# A nanobody against a bacterial winged helix regulator

An aspartate on a helix of the target sits between arginines from the starting nanobody's CDR2, forming salt bridges with them. The target is a bacterial transcriptional regulator of the winged helix family, possibly just one domain of it.

Target sequence: MGKVMILSFSEDEEDVCQRMLQIISESPRFEGCNVLQVEKHLSIGGMKLNLAEKNVVIHGAEVMLTNREFEILYLLAQSPGRVFSKEQIYDIVWQEPYSGDYNIVMSHIRHIREKIEDNPGKPLYCRTAN

Starting nanobody (VHH): QVQLVESGGGLVQAGGSLRLSCAASGSIFRILEMGWYRQAPGKQRELVAVISGRGRTNYADSVEGRSTISSDNAKNTVYLQLSSLKPEDTAVYYCNAIVRSESLDNLPPLYWGQGTQVTVSS

In silico complex, binder last:
């Protein structure tokens, strides 16, 4: 009687995965191994962030963000429904002693909204507490 | 990988107090924010309090004035002191953390704990 196994490995289990593949490769009569790569992504609504490539797809179209813009969007997407203040975003994303200019955060937010929101004045994805 | 372990939950009478603790362990370069959320049966998980690595705190309106979040950065531990507890504070309380690891990937993931039950009797 035949058996099928489906195994899923996280990134920190790659060594286990490779040892299992080595065992399979040493069994010349075994024919039924498929390895699927699972791309790391984060989806919210019609937006998909590819964490490996650091790119964003919205409604099937790729959107070009700067590194800082992507970092902010990633922060927001990890906590759906949470509204962050500019001070919170600065503390988390910039990770540096306060420079006295939280307006840099709002400049980045404006640019993100212009790139990803259907209506930047009424954002769905990039929402902040003002 | 990072693990978060909550403790300090339990049964308490209305008007009482509890101190919740959450310790983070694993591959941690820097904790960027730690926080507490809660979820009562049949409700969505809601924010209770957060503290940044710089010590900036924010509280939900429902607990402001009755709670204090603090951290011990040397131990990667966050605390939530709840006082004047009400039956509506009954929920599973979850710790989370945004953590920068020492990996090549600079994107800091969000980790969640398993939760600790707080039950406030009237």
């Amino acid at each position: 009687m035949g058996k099928v196994m489906i195994l899923s490995f996280s990134e920190d289990e790659e060594d286990v995965c490779q040892r299992m593949l080595q065992i399979i490769s040493e069994s010349p009569r075994f024919e039924g191994c498929n390895v699927l790569q699972v791309e790391k992504h984060l989806s919210i609504g019609g937006m998909k962030l590819n964490l490996a490539e650091k790119n964003v797809v919205i409604h099937g179209a790729e959107v070009m963000l700067t590194n800082r813009e992507f970092e902010i969007l990633y922060l927001l997407a990890q906590s759906p429904g949470r509204v962050f203040s500019k001070e919170q975003i600065y503390d988390i994303v910039w990770q540096e002693p306060y420079s006295g200019d939280y307006n840099i955060v709002m400049s980045h937010i404006r640019h993100i909204r212009e790139k990803i929101e259907d209506n930047p004045g009424k954002p769905l994805y990039c929402r902040t507490a003002n | 990988q990072v693990q978060l372990v909550e403790s300090g939950g339990g049964l308490v009478q209305a008007g009482g107090s509890l101190r919740l603790s959450c310790a983070a362990s694993g591959s941690i370069f820097r904790i960027l924010e730690m926080g507490w959320y809660r979820q009562a049966p049949g409700k969505q998980r809601e924010l209770v309090a957060v503290i940044s690595g710089r010590g900036r705190t924010n509280y939900a309106d429902s607990v402001e004035g009755r709670s204090t979040i603090s951290s011990d950065n040397a131990k990667n531990t966050v605390y939530l002191q709840l006082s004047s507890l009400k039956p509506e504070d009954t929920a599973v309380y979850y710790c989370n953390a945004i953590v920068r690891s020492e990996s090549l990937d600079n994107l800091p993931p969000l980790y969640w704990g398993q939760g600790t039950q707080v039950t406030v009797s009237s």

Numbering is sequential along each chain, with no antibody scheme. The aspartate is target Asp91. Nearby, the binder's CDR1 meets target Arg82, Ile92 and Gln95, while CDR3 extends to Tyr74 and Gln78. All structures and binding effects here are computed predictions, not experimental measurements.

Each step mutates the best design so far and is compared with it. Mutations always refer to binder residues.

## Step 1: Glu33Thr

Glu33 in CDR1 forms a salt bridge with target Arg82 and rests against Ile92. Threonine here is computed to be strongly unfavorable and is dropped. No reliable pose emerges, so the new contacts are unknown. A short, neutral side chain cannot replace the charge pair, which probably helps anchor the binder.

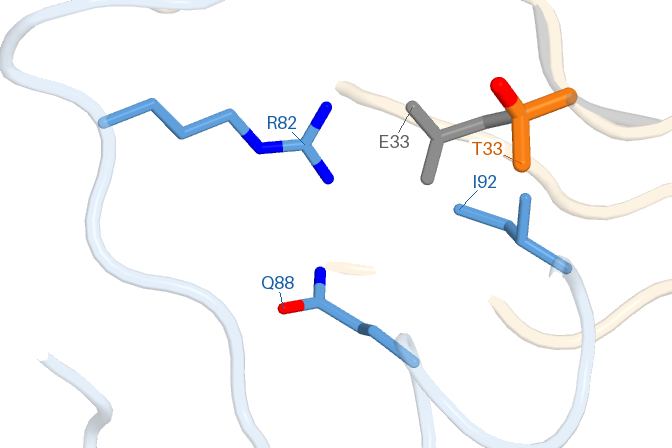
Glu33Thr laid onto the earlier pose near Arg82, Gln88 and Ile92, with the old side chain gray, the new one orange and target residues blue. Dashes in these pictures mark polar contacts in a single prediction; the text follows the consensus of the predictions, so the two can differ.

## Step 2: Leu107Phe

Leu107 in CDR3 nestles against target Leu51, Lys54, Phe70 and Tyr74. With phenylalanine the modelled interface deteriorates, and leucine stays. The ring lies against Glu71 and Tyr74, leaving the rest of the patch, and binder Arg100 loses its hydrogen bond to target Gln95. The flat ring may not fit where leucine does.

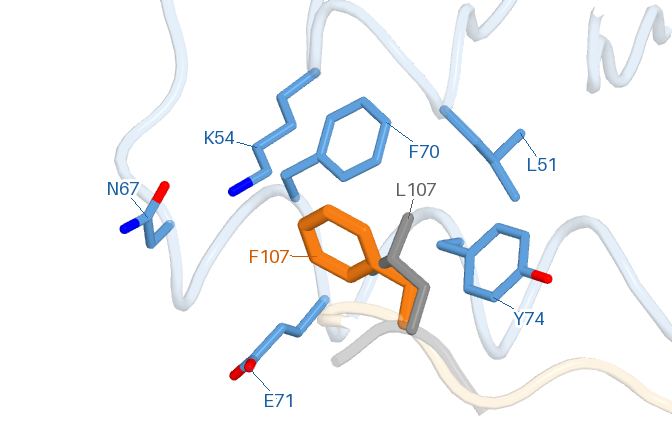
Leu107Phe with target Leu51, Lys54, Phe70, Glu71 and Tyr74.

## Step 3: Gly53Ser + Asn58Lys

In CDR2, Gly53 has no stable contact and Asn58 only grazes target Gln88. The pair leaves predicted binding essentially unchanged and is not kept. Ser53 brushes target Gln95, and Lys58 brushes Val83 and Gln88. Both seem too peripheral to matter much.

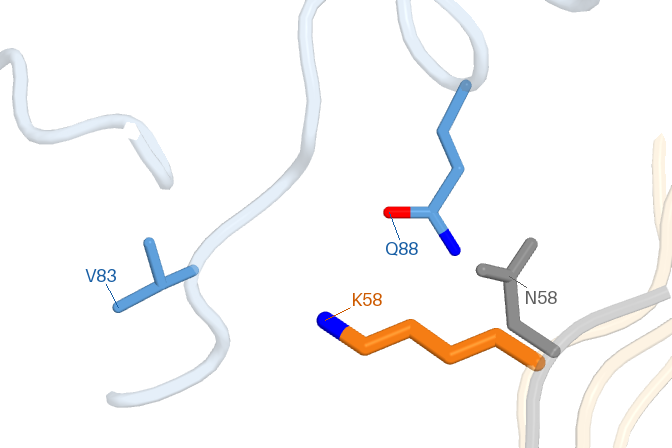
Asn58Lys beside target Val83 and Gln88.

## Step 4: Ser52Pro + Leu107Asn

Ser52 in CDR2 hydrogen-bonds to target Asp91, and Leu107 occupies the patch between Leu51 and Tyr74. The variant is far inferior by the score and is discarded. It has no dependable pose. Proline removes a hydroxyl and constrains the backbone, while asparagine brings a polar amide to a largely greasy surface. Either could be responsible.

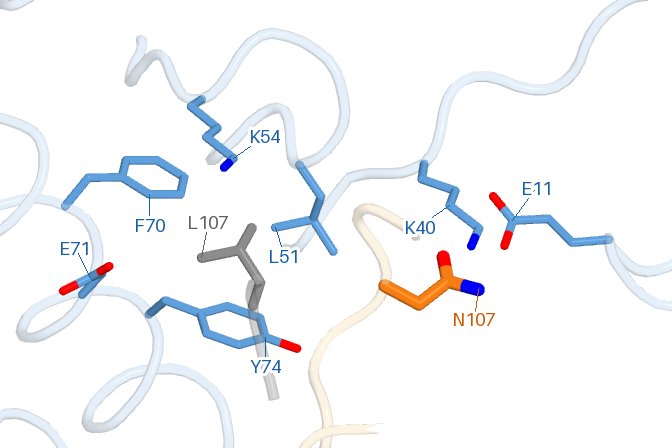
Leu107Asn laid onto the earlier pose near target Leu51, Lys54, Phe70 and Tyr74.

## Step 5: Pro108Leu

Pro108 in CDR3 hydrogen-bonds through its backbone to target Gln78. Leucine is expected to hurt, so proline remains. Yet Leu108 keeps that bond and adds packing on target Ile92 and Val93, while binder Asp105 gains a backbone hydrogen bond to target Lys54. The contacts do not explain the loss; perhaps proline's rigidity shapes the loop.

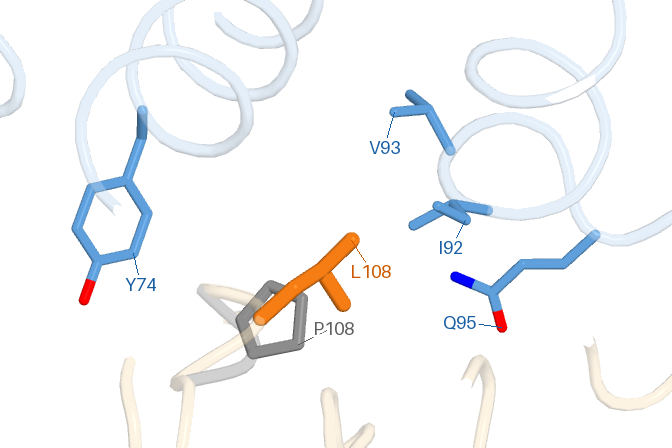
Pro108Leu among target Tyr74, Ile92, Val93 and Gln95.

## Step 6: Asp105Asn

Asp105 in CDR3 makes only glancing contact with target Lys54. The amide is predicted to boost binding, and this becomes the best design so far. The Asn105 backbone hydrogen-bonds to Lys54, although binder Arg54 loses its packing on target Asp91.

That backbone bond also appeared in step 5, so it is unlikely to be the whole reason. Asparagine sheds a charge and can donate hydrogen bonds, which may suit the nearby target backbone.

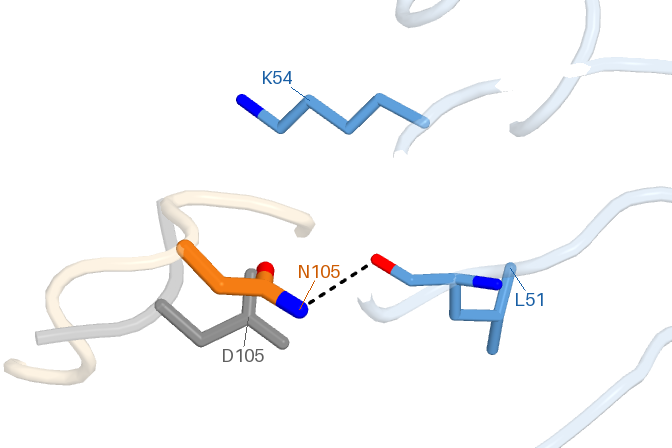
Asp105Asn next to target Leu51 and Lys54.

## Step 7: Val50Trp + Asn58His

In the current model, Val50 of CDR2 skims target Arg82 and Gln88, and Asn58 skims Gln88. The modelled interface deteriorates sharply, and neither mutation is retained. Trp50 presses on Gln88, His58 finds no lasting partner, and the pose shifts. Some contacts appear elsewhere, but binder Arg56 leaves target Glu87. The bulky indole may displace the binder, though its effect is not isolated.

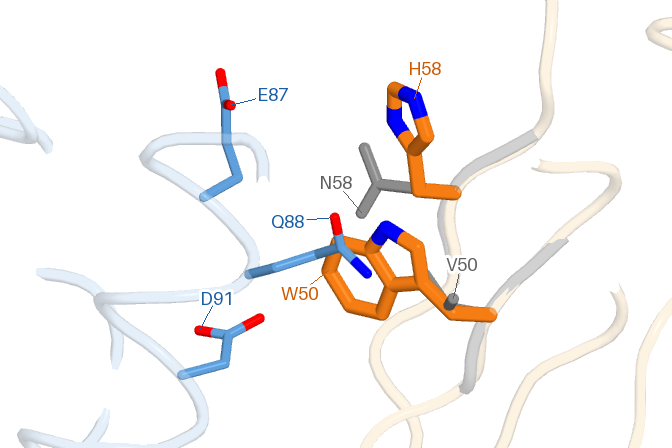
Val50Trp + Asn58His near target Glu87, Gln88 and Asp91, with the old binder laid onto the new pose.

## Step 8: Pro109Thr + Leu110Met

Late in CDR3, Pro109 lightly touches target Tyr74 and Gln78, while Leu110 lies against Gln78 and bonds to it through the backbone. Together the mutations are computed to be favorable, and both are carried forward.

Thr109 packs against Tyr74 and hydrogen-bonds to it. Met110 preserves the Gln78 contacts and reaches Ser79. Elsewhere, binder Ile98 meets target Leu75, and binder Arg100 gains a salt bridge to Glu71 and a bond to the Val93 backbone. The loop appears better seated, but the credit cannot be divided.

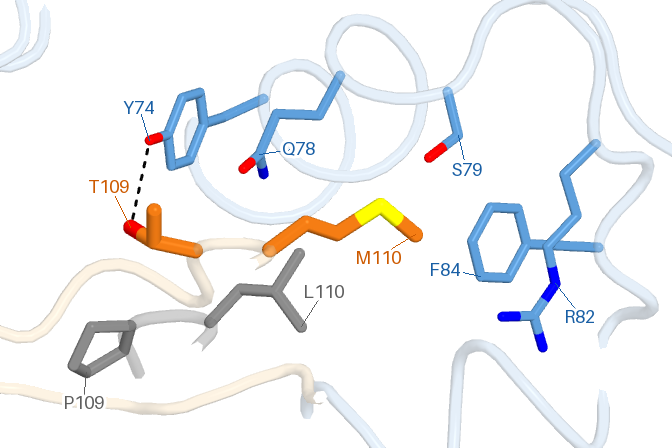
Pro109Thr + Leu110Met with target Tyr74, Gln78, Ser79, Arg82 and Phe84.

## Step 9: Arg100Phe + Asn106His

Arg100 in CDR3 pairs with target Glu71 and hydrogen-bonds to Gln95 and the Val93 backbone, whereas Asn106 just brushes Glu71. This combination is predicted to diminish binding and is set aside. Phe100 retains only packing on Gln95, and His106 has no persistent contact. Binder Asn105 also loses a bond to the target's Leu51 backbone. The likeliest cost is that a phenyl ring cannot reproduce arginine's polar network.

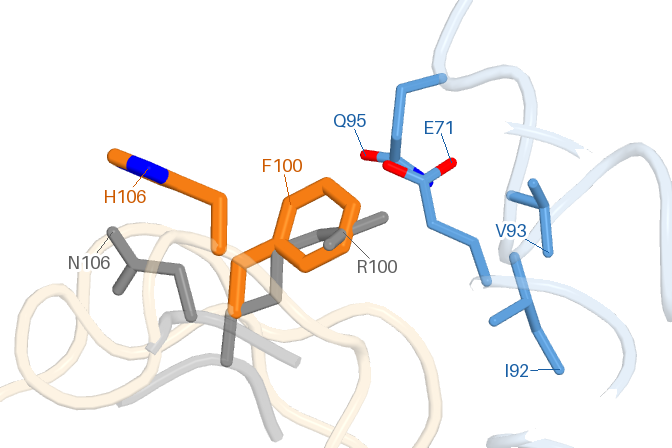
Arg100Phe + Asn106His near target Glu71, Ile92, Val93 and Gln95.

## Step 10: Asn106Gly + Leu107Ile

Asn106 is at the fringe of target Glu71, and Leu107 contacts Leu51, Lys54, Phe70 and Tyr74. The result is inferior by the score, so both original residues stay. Gly106 makes no regular contact and Ile107 misses Phe70. Binder Ser103 and Asn105 lose hydrogen bonds to target Lys40 and Leu51, respectively. Glycine's flexibility or isoleucine's different branching could be unsettling the loop.

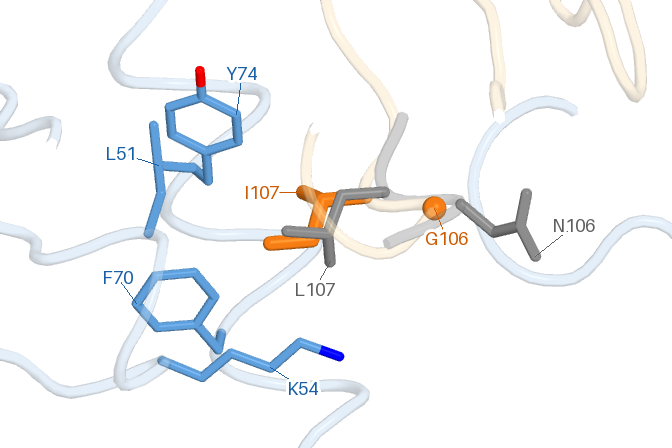
Asn106Gly + Leu107Ile by target Leu51, Lys54, Phe70 and Tyr74, with the old binder laid onto the new pose.

## Step 11: Leu32Asn + Leu104Met

Leu32 in CDR1 rests on target Ile92 and Gln95, and Leu104 in CDR3 rests on Lys40. The modelled interface improves, making this the best design so far.

Asn32 still packs on Ile92 and now hydrogen-bonds to Gln95, as does binder Arg30. Binder Arg100 switches its bond from the target's Val93 backbone to that of Ile92. Met104 simply keeps the Lys40 contact. A better polar match around Gln95 is plausible, although neither mutation is tested alone.

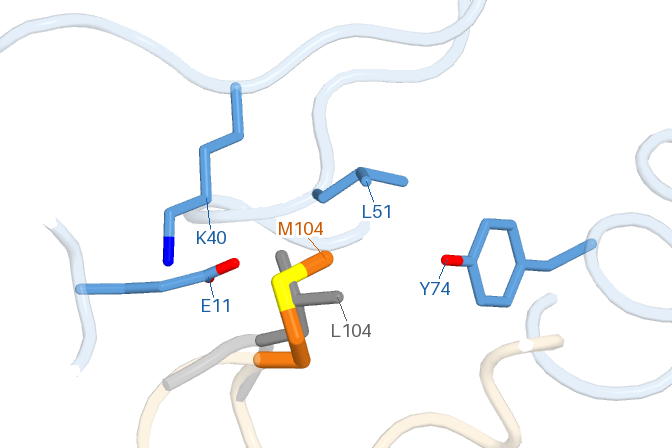
Leu104Met with target Glu11, Lys40, Leu51 and Tyr74.

## Step 12: Ser103Val + Thr109Val

In CDR3, Ser103 lies against target Glu11 and makes a backbone hydrogen bond to Lys40, while Thr109 bonds to Tyr74. The valines are expected to hurt and are not adopted. Val103 only grazes target Val38, and Val109 keeps the Tyr74 packing without the hydrogen bond. Binder Arg30 also loses its bond to target Gln95. Valine is nearly threonine's shape, which suggests a role for the hydroxyl, but the change at 103 could matter as much.

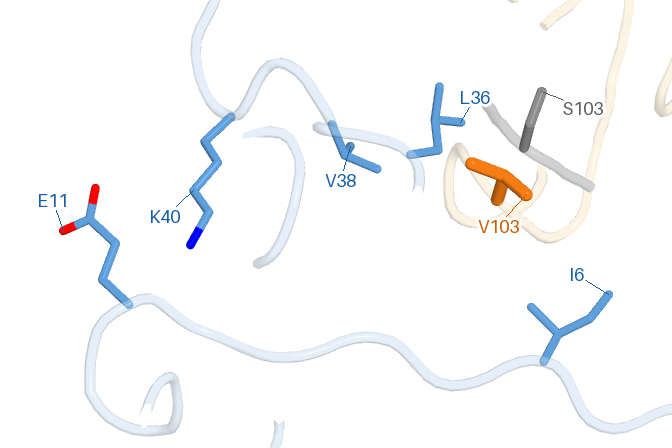
Ser103Val near target Glu11, Val38 and Lys40.

## Step 13: Arg100Glu + Asn105Ser

Arg100 links target Glu71, Ile92 and Gln95. Asn105 by now hydrogen-bonds to the target backbone at Leu51 and Ala52, besides engaging Lys54. Replacing both is predicted to diminish binding greatly, and the variant is abandoned.

Glu100 and Ser105 make only faint contacts, and binder Asn32 loses its bond to target Gln95. Glutamate would be expected to repel Glu71, and serine may be too short to reach the backbone that asparagine holds.

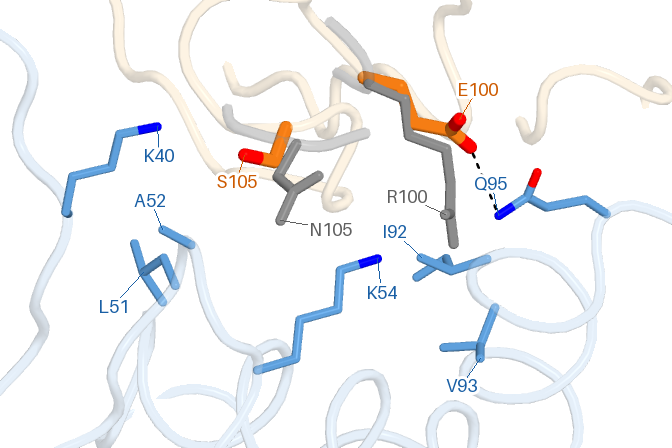
Arg100Glu + Asn105Ser with target Lys40, Leu51, Ala52, Lys54, Ile92 and Gln95.

## Step 14: Leu107Met

Leu107 still spans target Leu51, Lys54, Phe70 and Tyr74. Methionine is computed to be unfavorable, and leucine is kept. Met107 lies against Phe70, Glu71 and Tyr74, giving up Leu51 and Lys54, and neighboring binder Asn105 and Thr109 lose contacts too. Taken with the phenylalanine and isoleucine variants, this suggests that the patch selects for shape as well as hydrophobicity.

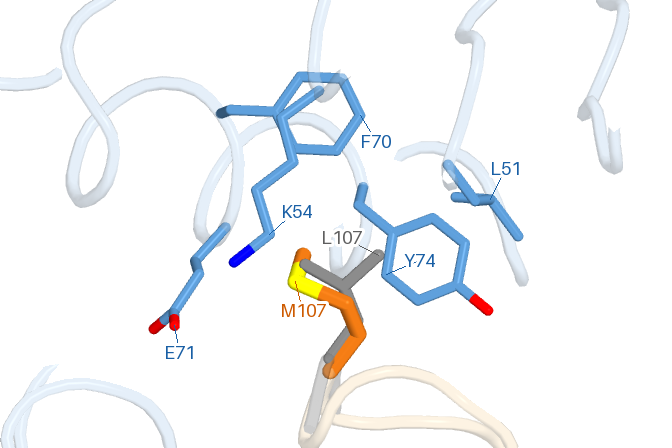
Leu107Met among target Leu51, Lys54, Phe70, Glu71 and Tyr74.

## Step 15: Arg54His

Arg54 in CDR2 forms a salt bridge with target Asp91, bonds to the backbone of Gln95 and Glu96, and lies along that loop to Pro97. Histidine is about equal by the score, so arginine stays. His54 loses the salt bridge but keeps the Gln95 backbone bond and the packing on Glu96 and Pro97. Those contacts may suffice, perhaps because binder Arg56 also pairs with Asp91.

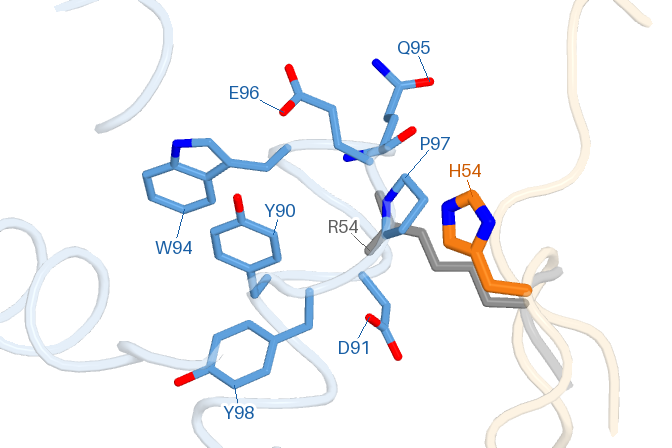
Arg54His beside target Asp91, Gln95, Glu96 and Pro97.

## The resulting design

The best design overall comes from step 11 and carries Leu32Asn + Leu104Met + Asp105Asn + Pro109Thr + Leu110Met. It is far superior to the start by the score, and its interface is predicted with confidence.

Final sequence: QVQLVESGGGLVQAGGSLRLSCAASGSIFRINEMGWYRQAPGKQRELVAVISGRGRTNYADSVEGRSTISSDNAKNTVYLQLSSLKPEDTAVYYCNAIVRSESMNNLPTMYWGQGTQVTVSS

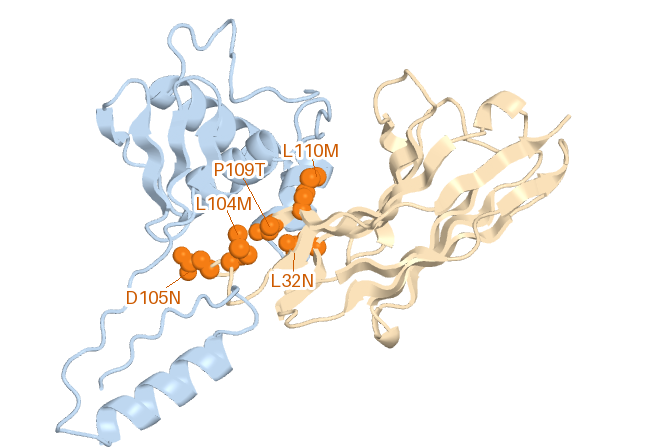
The final complex, with the target pale blue, the binder pale orange and side chains that differ from the start as orange spheres.

## What this target wants

The predictions favor charge pairing at specific points: binder Glu33 against target Arg82 and, on evidence from paired mutations, binder Arg100 against target Glu71. Binder Arg56 holds target Asp91 but is never varied, while position 54 tolerates histidine.

In CDR3 they favor leucine at 107 for the target patch of Leu51, Lys54, Phe70 and Tyr74. Asparagine suits 105, facing the target's Leu51 and Ala52 backbone, and proline is preferred to leucine at 108. Binder Thr109 by target Tyr74 and binder Asn32 by target Gln95 add useful-looking hydrogen bonds, though each arrives alongside a methionine, at 110 and 104 respectively.

The models argue against losing the acid at 33 or reshaping the side chain at 107. More tentatively, they disfavor a bulky ring at 50, proline at 52, an acid or phenyl ring at 100, and nonpolar replacements for the hydroxyls at 103 and 109.